Researcher: The target is the phage replisome organizer protein from Lactococcus lactis subsp. cremoris: MEKEKKTETEELFSNYFSIFTNLSKKNLSRRAMALQVFITLSYEQKERSVIGANNYVEYYKSKNPGDNEAKFSINAYEFLSNMMFEEYQQKVKVKKETLGGLI

The starting nanobody, numbered sequentially along its chain, is: QVQLQESGGGLVQAGGSLRLSCAASGNVTSDDDMGWYRQAPGKEREFVAGISVDGTVYADSVKGRFTISRDNAKNTVYLQMNSLKPEDTAVYYCAAILVDTDERYWGQGTQVTVSS

Predicted structure:
């Protein structure tokens, strides 16, 4: 499929944004700003942003379990505008510091 | 608006200590969140320690070695770094996060280099 449909972009953004709102409700106020950056991304970058978001959230929670509200996490707008998703294309290994580590 | 000035970085041998300071000016109050992040060459900026009205939070990698504190009278946050390791080498950035807006402001960073 060579052409990008608006529905596919909306679905990718919905997935992207829900990952961040599930991490922290602080992201709710950032929806419009994040969308404005998201629509400027290439289709490949949009897909990579979803992958990156999932890996970032998993990484953040594993490294910072005491931050229950994820107050100090990078928000959905910053993650896109700084192209941070490119650094999270691979799953980050979870250390086994407690009972039962995650992979 | 908000300006953040870090200081206290430098070169130190492994096992040593450093104390970073971050003076905030502008629209930052003691109710806002403040924190330290770091970025090693070729890596993304990662969270180190944070302080809010609810208490302190530390990344697992620094827990027990680093202590964050705040002097509300000076609007300044500190990071006491003990038992430093070469993997702590990075540019350390102070951030202020306004509670009402989640606006984040960054300092210019201060270099910490830990030699083996």
């Amino acid at each position: 499929m060579e052409k990008e449909k608006k529905t596919e972009t909306e679905e990718l953004f919905s997935n992207y944004f829900s990952i961040f709102t599930n991490l922290s409700k602080k992201n709710l106020s950032r929806r419009a700003m994040a969308l404005q950056v998201f629509i400027t991304l290439s289709y490949e970058q949009k897909e990579r942003s979803v992958i990156g978001a999932n890996n970032y959230v998993e990484y953040y929670k594993s490294k910072n379990p005491g931050d229950n509200e994820a107050k100090f996490s990078i928000n959905a707008y910053e993650f896109l505008s700084n192209m941070m998703f490119e650094e999270y294309q691979q799953k980050v290994k979870v250390k086994k510091e407690t009972l039962g580590g995650l992979i | 608006q908000v300006q953040l000035q870090e200081s206290g970085g430098g070169l130190v041998q492994a096992g040593g200590s450093l104390r970073l300071s971050c003076a905030a000016s502008g629209n930052v109050t003691s109710d806002d969140d403040m924190g330290w992040y770091r970025q090693a060459p070729g890596k993304e900026r990662e969270f180190v320690a944070g302080i809010s009205v609810d208490g302190t939070v530390y990344a697992d990698s620094v827990k027990g070695r680093f202590t964050i504190s705040r002097d509300n009278a000076k609007n300044t946050v500190y990071l006491q770094m003990n038992s430093l390791k070469p993997e702590d080498t990075a540019v350390y950035y102070c951030a202020a996060i306004l509670v009402d807006t989640d606006e984040r402001y960054w300092g210019q960073g201060t270099q910490v280099t830990v030699s083996s």

Modeller: Every structure and binding outcome here is a computed prediction, not a measurement.

Researcher: The first mutant is D102G, in the binder's CDR3. D102 rests against target K26 and hydrogen-bonds to N75 and, through its backbone, to R30. Can this change be regarded as beneficial?

Modeller: No, it is predicted to be highly detrimental, and no reliable pose emerges. Glycine removes a polar side chain and may also loosen the loop.

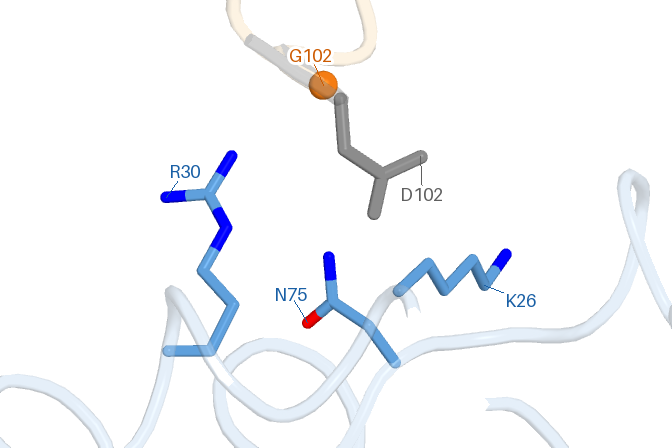
Binder change D102G, overlaid on the earlier pose near target K26, R30 and N75, with the old side chain gray, the new residue orange and target residues blue. These views use one predicted model apiece and draw its polar contacts as dashes; a bond that most other predictions lack is treated as absent in the text.

Researcher: G35, in the binder's CDR1, just grazes target F72. I'm curious whether G35W holds the target more firmly than the starting design does.

Modeller: No, far less firmly in the prediction, with no convincing placement. Tryptophan probably fills space that F72 needs.

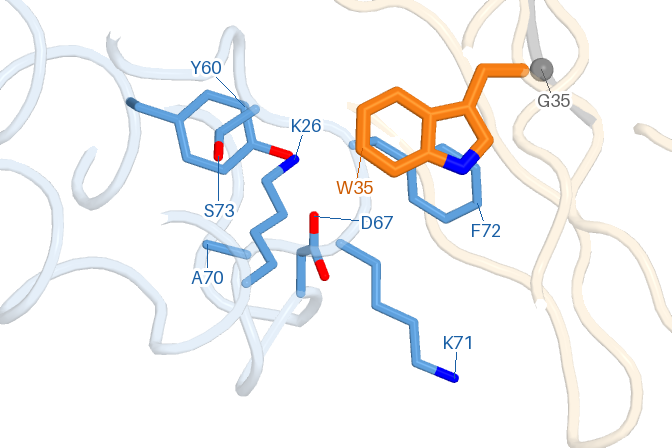
G35W overlaid on the earlier pose, with target residues including K71, F72 and S73.

Researcher: Binder D33, also in CDR1, lies against target F72. Would D33R bind better or worse than the starting design?

Modeller: Neither; it is predicted to be about the same, so D33 stays. Arginine keeps the F72 contact, leans on target K71 and hydrogen-bonds to its backbone. It also brings positive charge near target K26, which may cancel those gains.

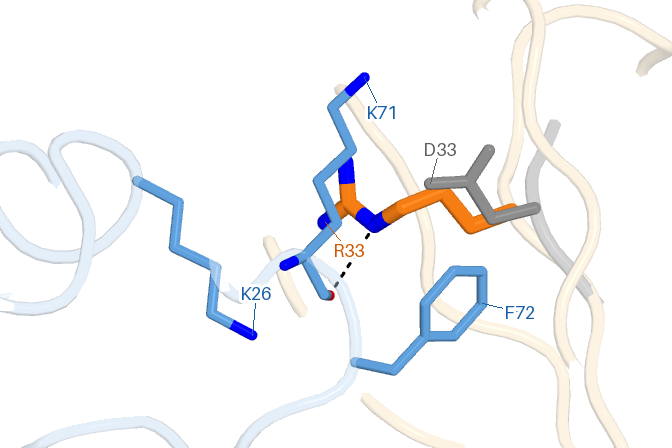
D33R with target K26, K71 and F72.

Researcher: In CDR2, binder S52 makes slight contact with target K71. Does S52D help engagement?

Modeller: No, the prediction is much worse, and the pose becomes uncertain. An acid beside a lysine looks attractive, but binder D54 already pairs with K71, and a second negative charge nearby may be hard to accommodate.

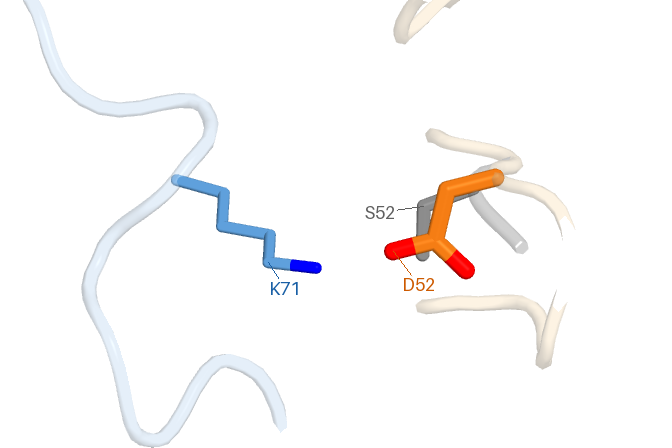
S52D overlaid on the earlier pose beside target K71.

Researcher: Binder G50, in CDR2, brushes target F72. Does G50A leave the target bound more firmly?

Modeller: No, predicted binding is far weaker, with no dependable pose. Alanine adds only a methyl group, which suggests either a very tight fit around F72 or a backbone that needs glycine.

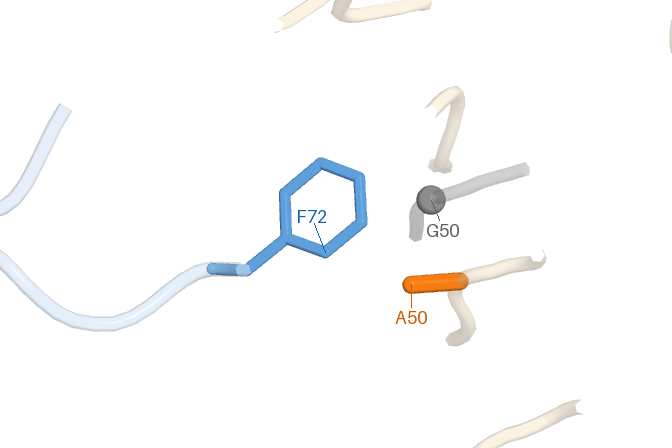
G50A beside target F72.

Researcher: Binder D54, in CDR2, forms that salt bridge with target K71. Would D54Y bind better or worse?

Modeller: Much worse than the starting design, by prediction, and the complex is unresolved. Tyrosine cannot form the salt bridge and is much bulkier; either could be responsible.

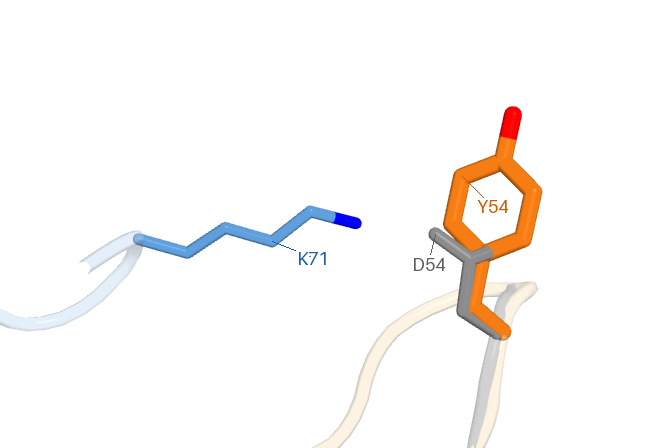
D54Y overlaid on the earlier pose beside target K71.

Researcher: Binder R104, in CDR3, forms a salt bridge with target E78, lies against I74 and E78, and hydrogen-bonds to the S73 backbone. It also sits near the like charge of K26. Is R104L beneficial?

Modeller: No, it is predicted to be very harmful, leaving no trustworthy pose. Leucine removes the repulsion but can make neither polar interaction, and those appear to matter more.

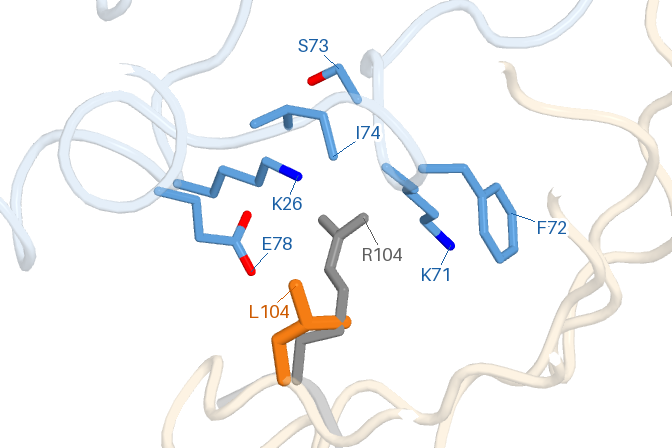
R104L overlaid on the earlier pose, with target residues including K26, S73, I74 and E78.

Researcher: Returning to binder G35 and its light touch on target F72, I wonder whether G35L gives a firmer hold.

Modeller: No, the modelled hold is weaker, though the drop is smaller than with tryptophan. Again no placement is convincing. Both results suggest too little room here, even for a hydrophobic group that might otherwise suit phenylalanine.

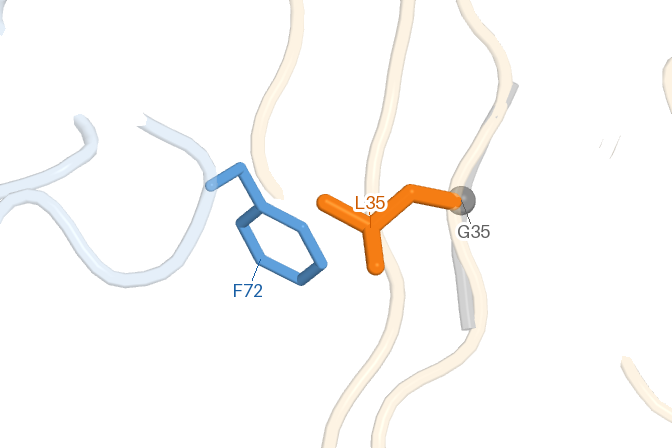
G35L overlaid on the earlier pose beside target F72.

Researcher: D102Y replaces the binder aspartate that meets target K26, R30 and N75. Is it better or worse than the starting design?

Modeller: Far worse in the prediction, without a reliable pose. An aromatic ring may fit poorly among these polar residues, so simply having a side chain here seems insufficient.

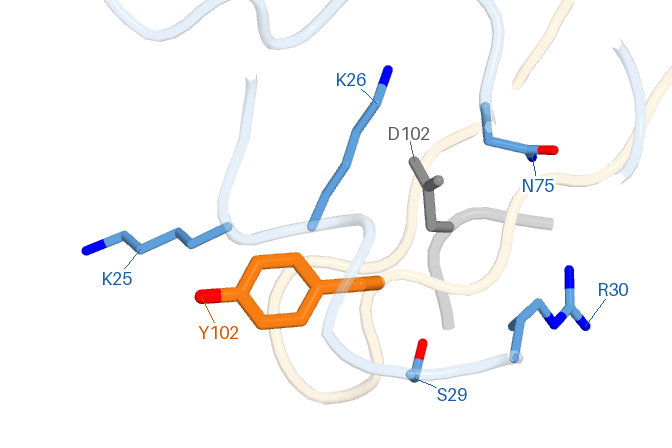
D102Y with target residues including K26, R30 and N75.

Researcher: G50I puts a branched hydrophobic side chain where the binder's glycine skims target F72. Can it be regarded as beneficial?

Modeller: No, it is predicted to be strongly detrimental, with the binder's position uncertain. As with alanine, crowding or backbone strain is the likely cause.

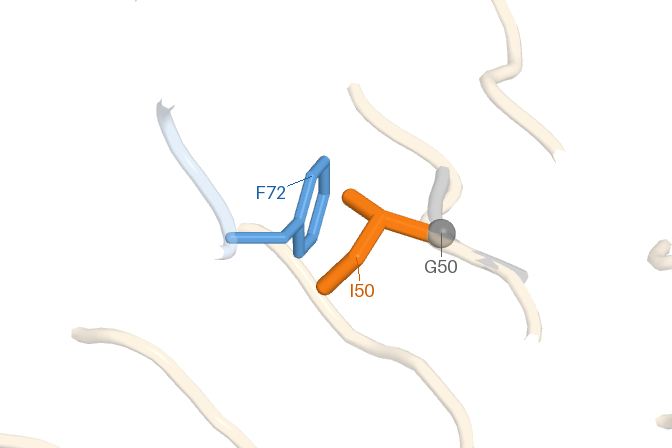
G50I overlaid on the earlier pose beside target F72.

Researcher: Binder E103, in CDR3, has only marginal contact with target R30. I'd appreciate your view on whether E103N binds more firmly.

Modeller: Yes, it is predicted to bind more firmly, and it becomes the best design so far. N103 hydrogen-bonds to R30, and neighbouring binder D102 gains a salt bridge with target K26. Removing one of several CDR3 acids may let the loop settle more favorably.

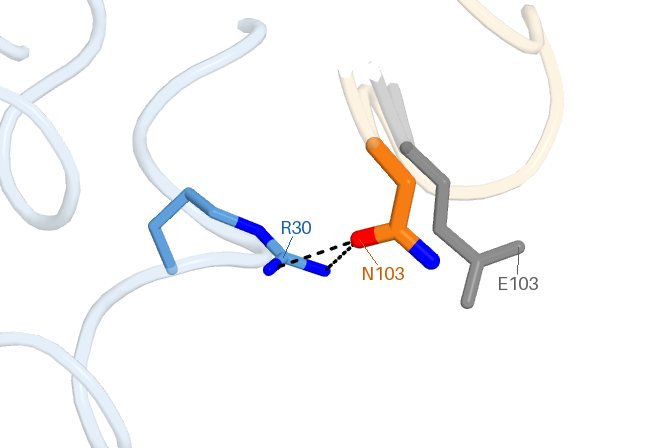
E103N beside target R30.

Researcher: With E103N in place, binder D102 lies against target K26, makes that salt bridge, and hydrogen-bonds to N75 through side chain and backbone. Would D102Q be better or worse than the best design so far?

Modeller: Neither; predicted binding is about equal, and D102 stays. Glutamine keeps only the packing against K26, so the charge seems dispensable in this background. A flexible polar side chain may fit where glycine and tyrosine did not, although those were tried without E103N.

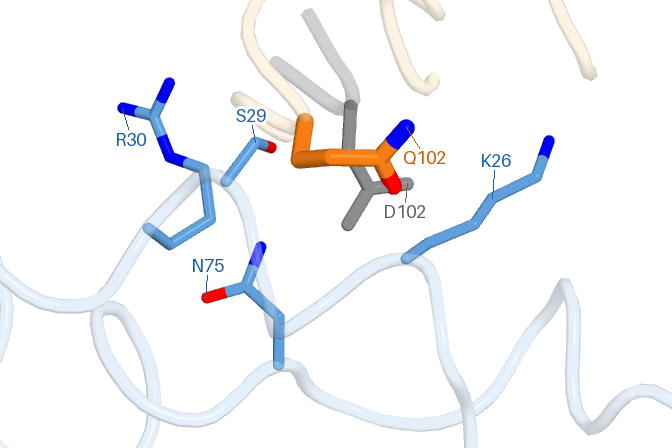
D102Q with target K26, S29, R30 and N75.

Researcher: Binder N103 now hydrogen-bonds to target R30. Is lengthening it with N103Q beneficial?

Modeller: No, it is predicted to be inconsequential, so N103 remains. Glutamine makes no persistent target contact yet does as well. That suggests the earlier gain came more from removing glutamate than from the R30 hydrogen bond.

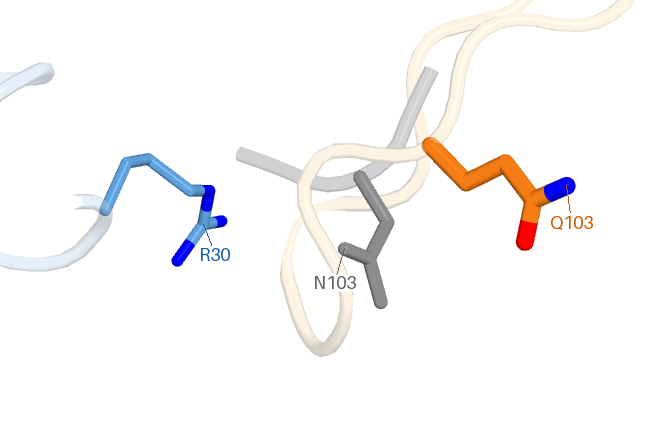
N103Q beside target R30.

Researcher: In the E103N design, binder D33 touches target F72 and forms a salt bridge with K71. Does D33K hold the target more firmly?

Modeller: Yes, more firmly in the prediction, so D33K/E103N is the best design so far. Lysine keeps the F72 contact and hydrogen-bonds to the K71 backbone, while sitting near the positive K26. Elsewhere, binder S52 and D54 lose their bonds to K71, R104 stops packing against target E78, and D102 comes near that acid.

The contacts do not readily explain the gain. Arginine made the same backbone bond without benefit, though in the starting background. Losing the D54 salt bridge here also suggests that D54Y suffered from more than lost charge pairing.

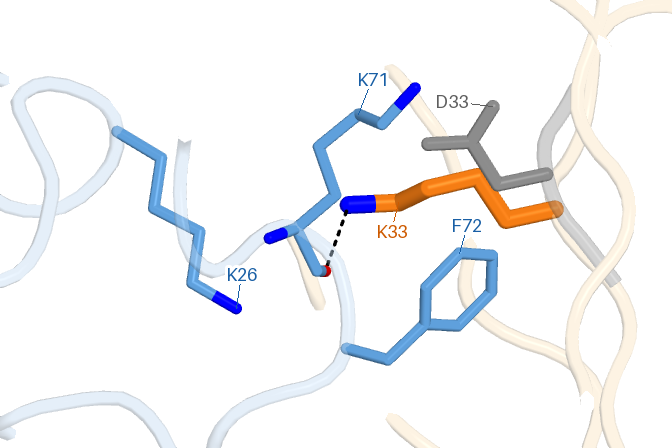
D33K with target K26, K71 and F72.

Researcher: On that design, G50D puts an acid where the binder's glycine lightly meets target F72. Would it bind better or worse?

Modeller: Far worse than the best design so far, as modelled, and no pose is credible. Small, bulky and charged replacements all fare badly, pointing to a need for glycine itself.

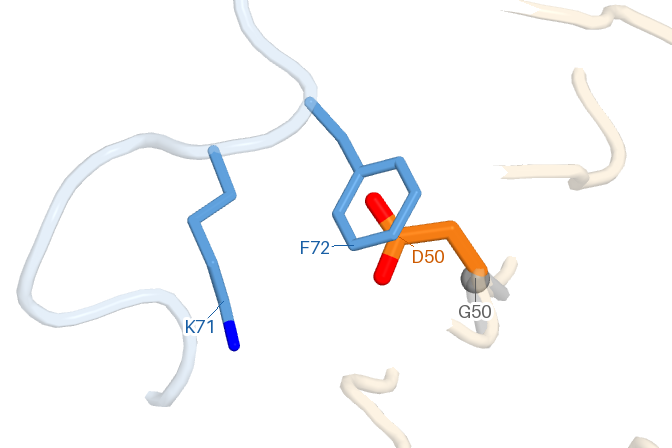
G50D overlaid on the earlier pose near target K71 and F72.

Researcher: Binder L98, in CDR3, has no lasting contact with the target. Can L98P be regarded as beneficial?

Modeller: Yes, it is predicted to be beneficial, and it is carried forward with D33K/E103N. Proline makes no steady contact either, but binder N103 now hydrogen-bonds to target N75 and rests against Y77. Proline restricts the backbone, so it plausibly helps by shaping CDR3.

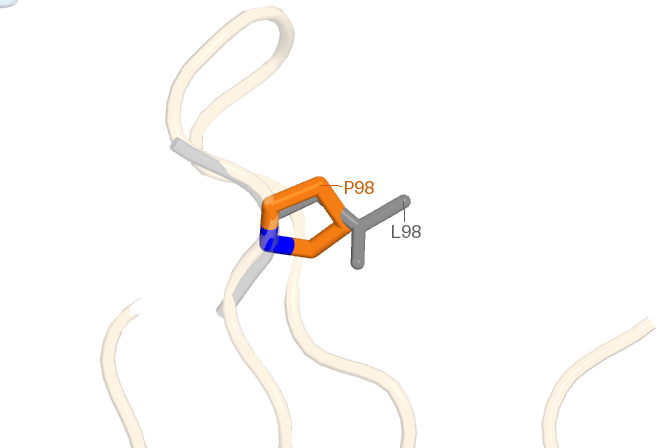
L98P, with no target residue close enough to be drawn.

Researcher: In this design, binder D102 still packs and pairs with target K26 and hydrogen-bonds to N75, with the like charge of E78 nearby. I'm curious whether D102H binds more firmly.

Modeller: No, it is expected to bind far less firmly, and no reliable pose is found. Histidine, like tyrosine, brings a rigid ring. Since neutral glutamine was tolerated, shape is a likelier problem than lost charge.

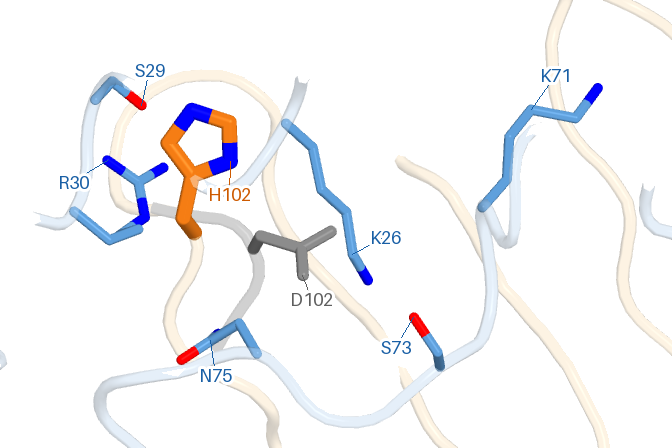
D102H overlaid on the earlier pose, with target residues including K26, R30 and N75.

Researcher: Which design is best overall?

Modeller: D33K/L98P/E103N, which is predicted to bind far better than the start and has a confidently modelled interface. Its sequence is: QVQLQESGGGLVQAGGSLRLSCAASGNVTSDDKMGWYRQAPGKEREFVAGISVDGTVYADSVKGRFTISRDNAKNTVYLQMNSLKPEDTAVYYCAAIPVDTDNRYWGQGTQVTVSS

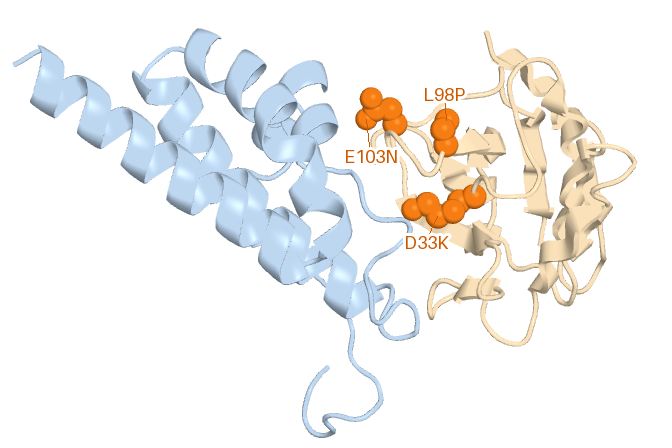
The final complex, with the target pale blue, the binder pale orange and side chains that differ from the start as orange spheres.

Researcher: What does this target want from a binder?

Modeller: The predictions favor a close fit around target F72. Binder K33, F47, V57 and I97 pack against it, while Y37 hydrogen-bonds to its backbone. Glycine is preferred at binder positions 35 and 50, where every replacement tried scores worse in the modelling. Near target K71, the favored choices are lysine at 33, serine over aspartate at 52, and aspartate over tyrosine at 54. Framework E44 and D60 extend the interface to target Y59, K63 and P65, though neither was varied.

In CDR3, the predictions favor arginine at 104 to reach target E78 and the backbone of F72 and S73. Position 102, beside K26 and N75, suits aspartate or glutamine, with glycine and aromatic rings best avoided. Position 103 prefers a neutral amide to glutamate, and proline at 98 seems to support the loop without touching the target. Although the target presents several positive side chains, adding acids or bulk is not a dependable route to stronger predicted binding.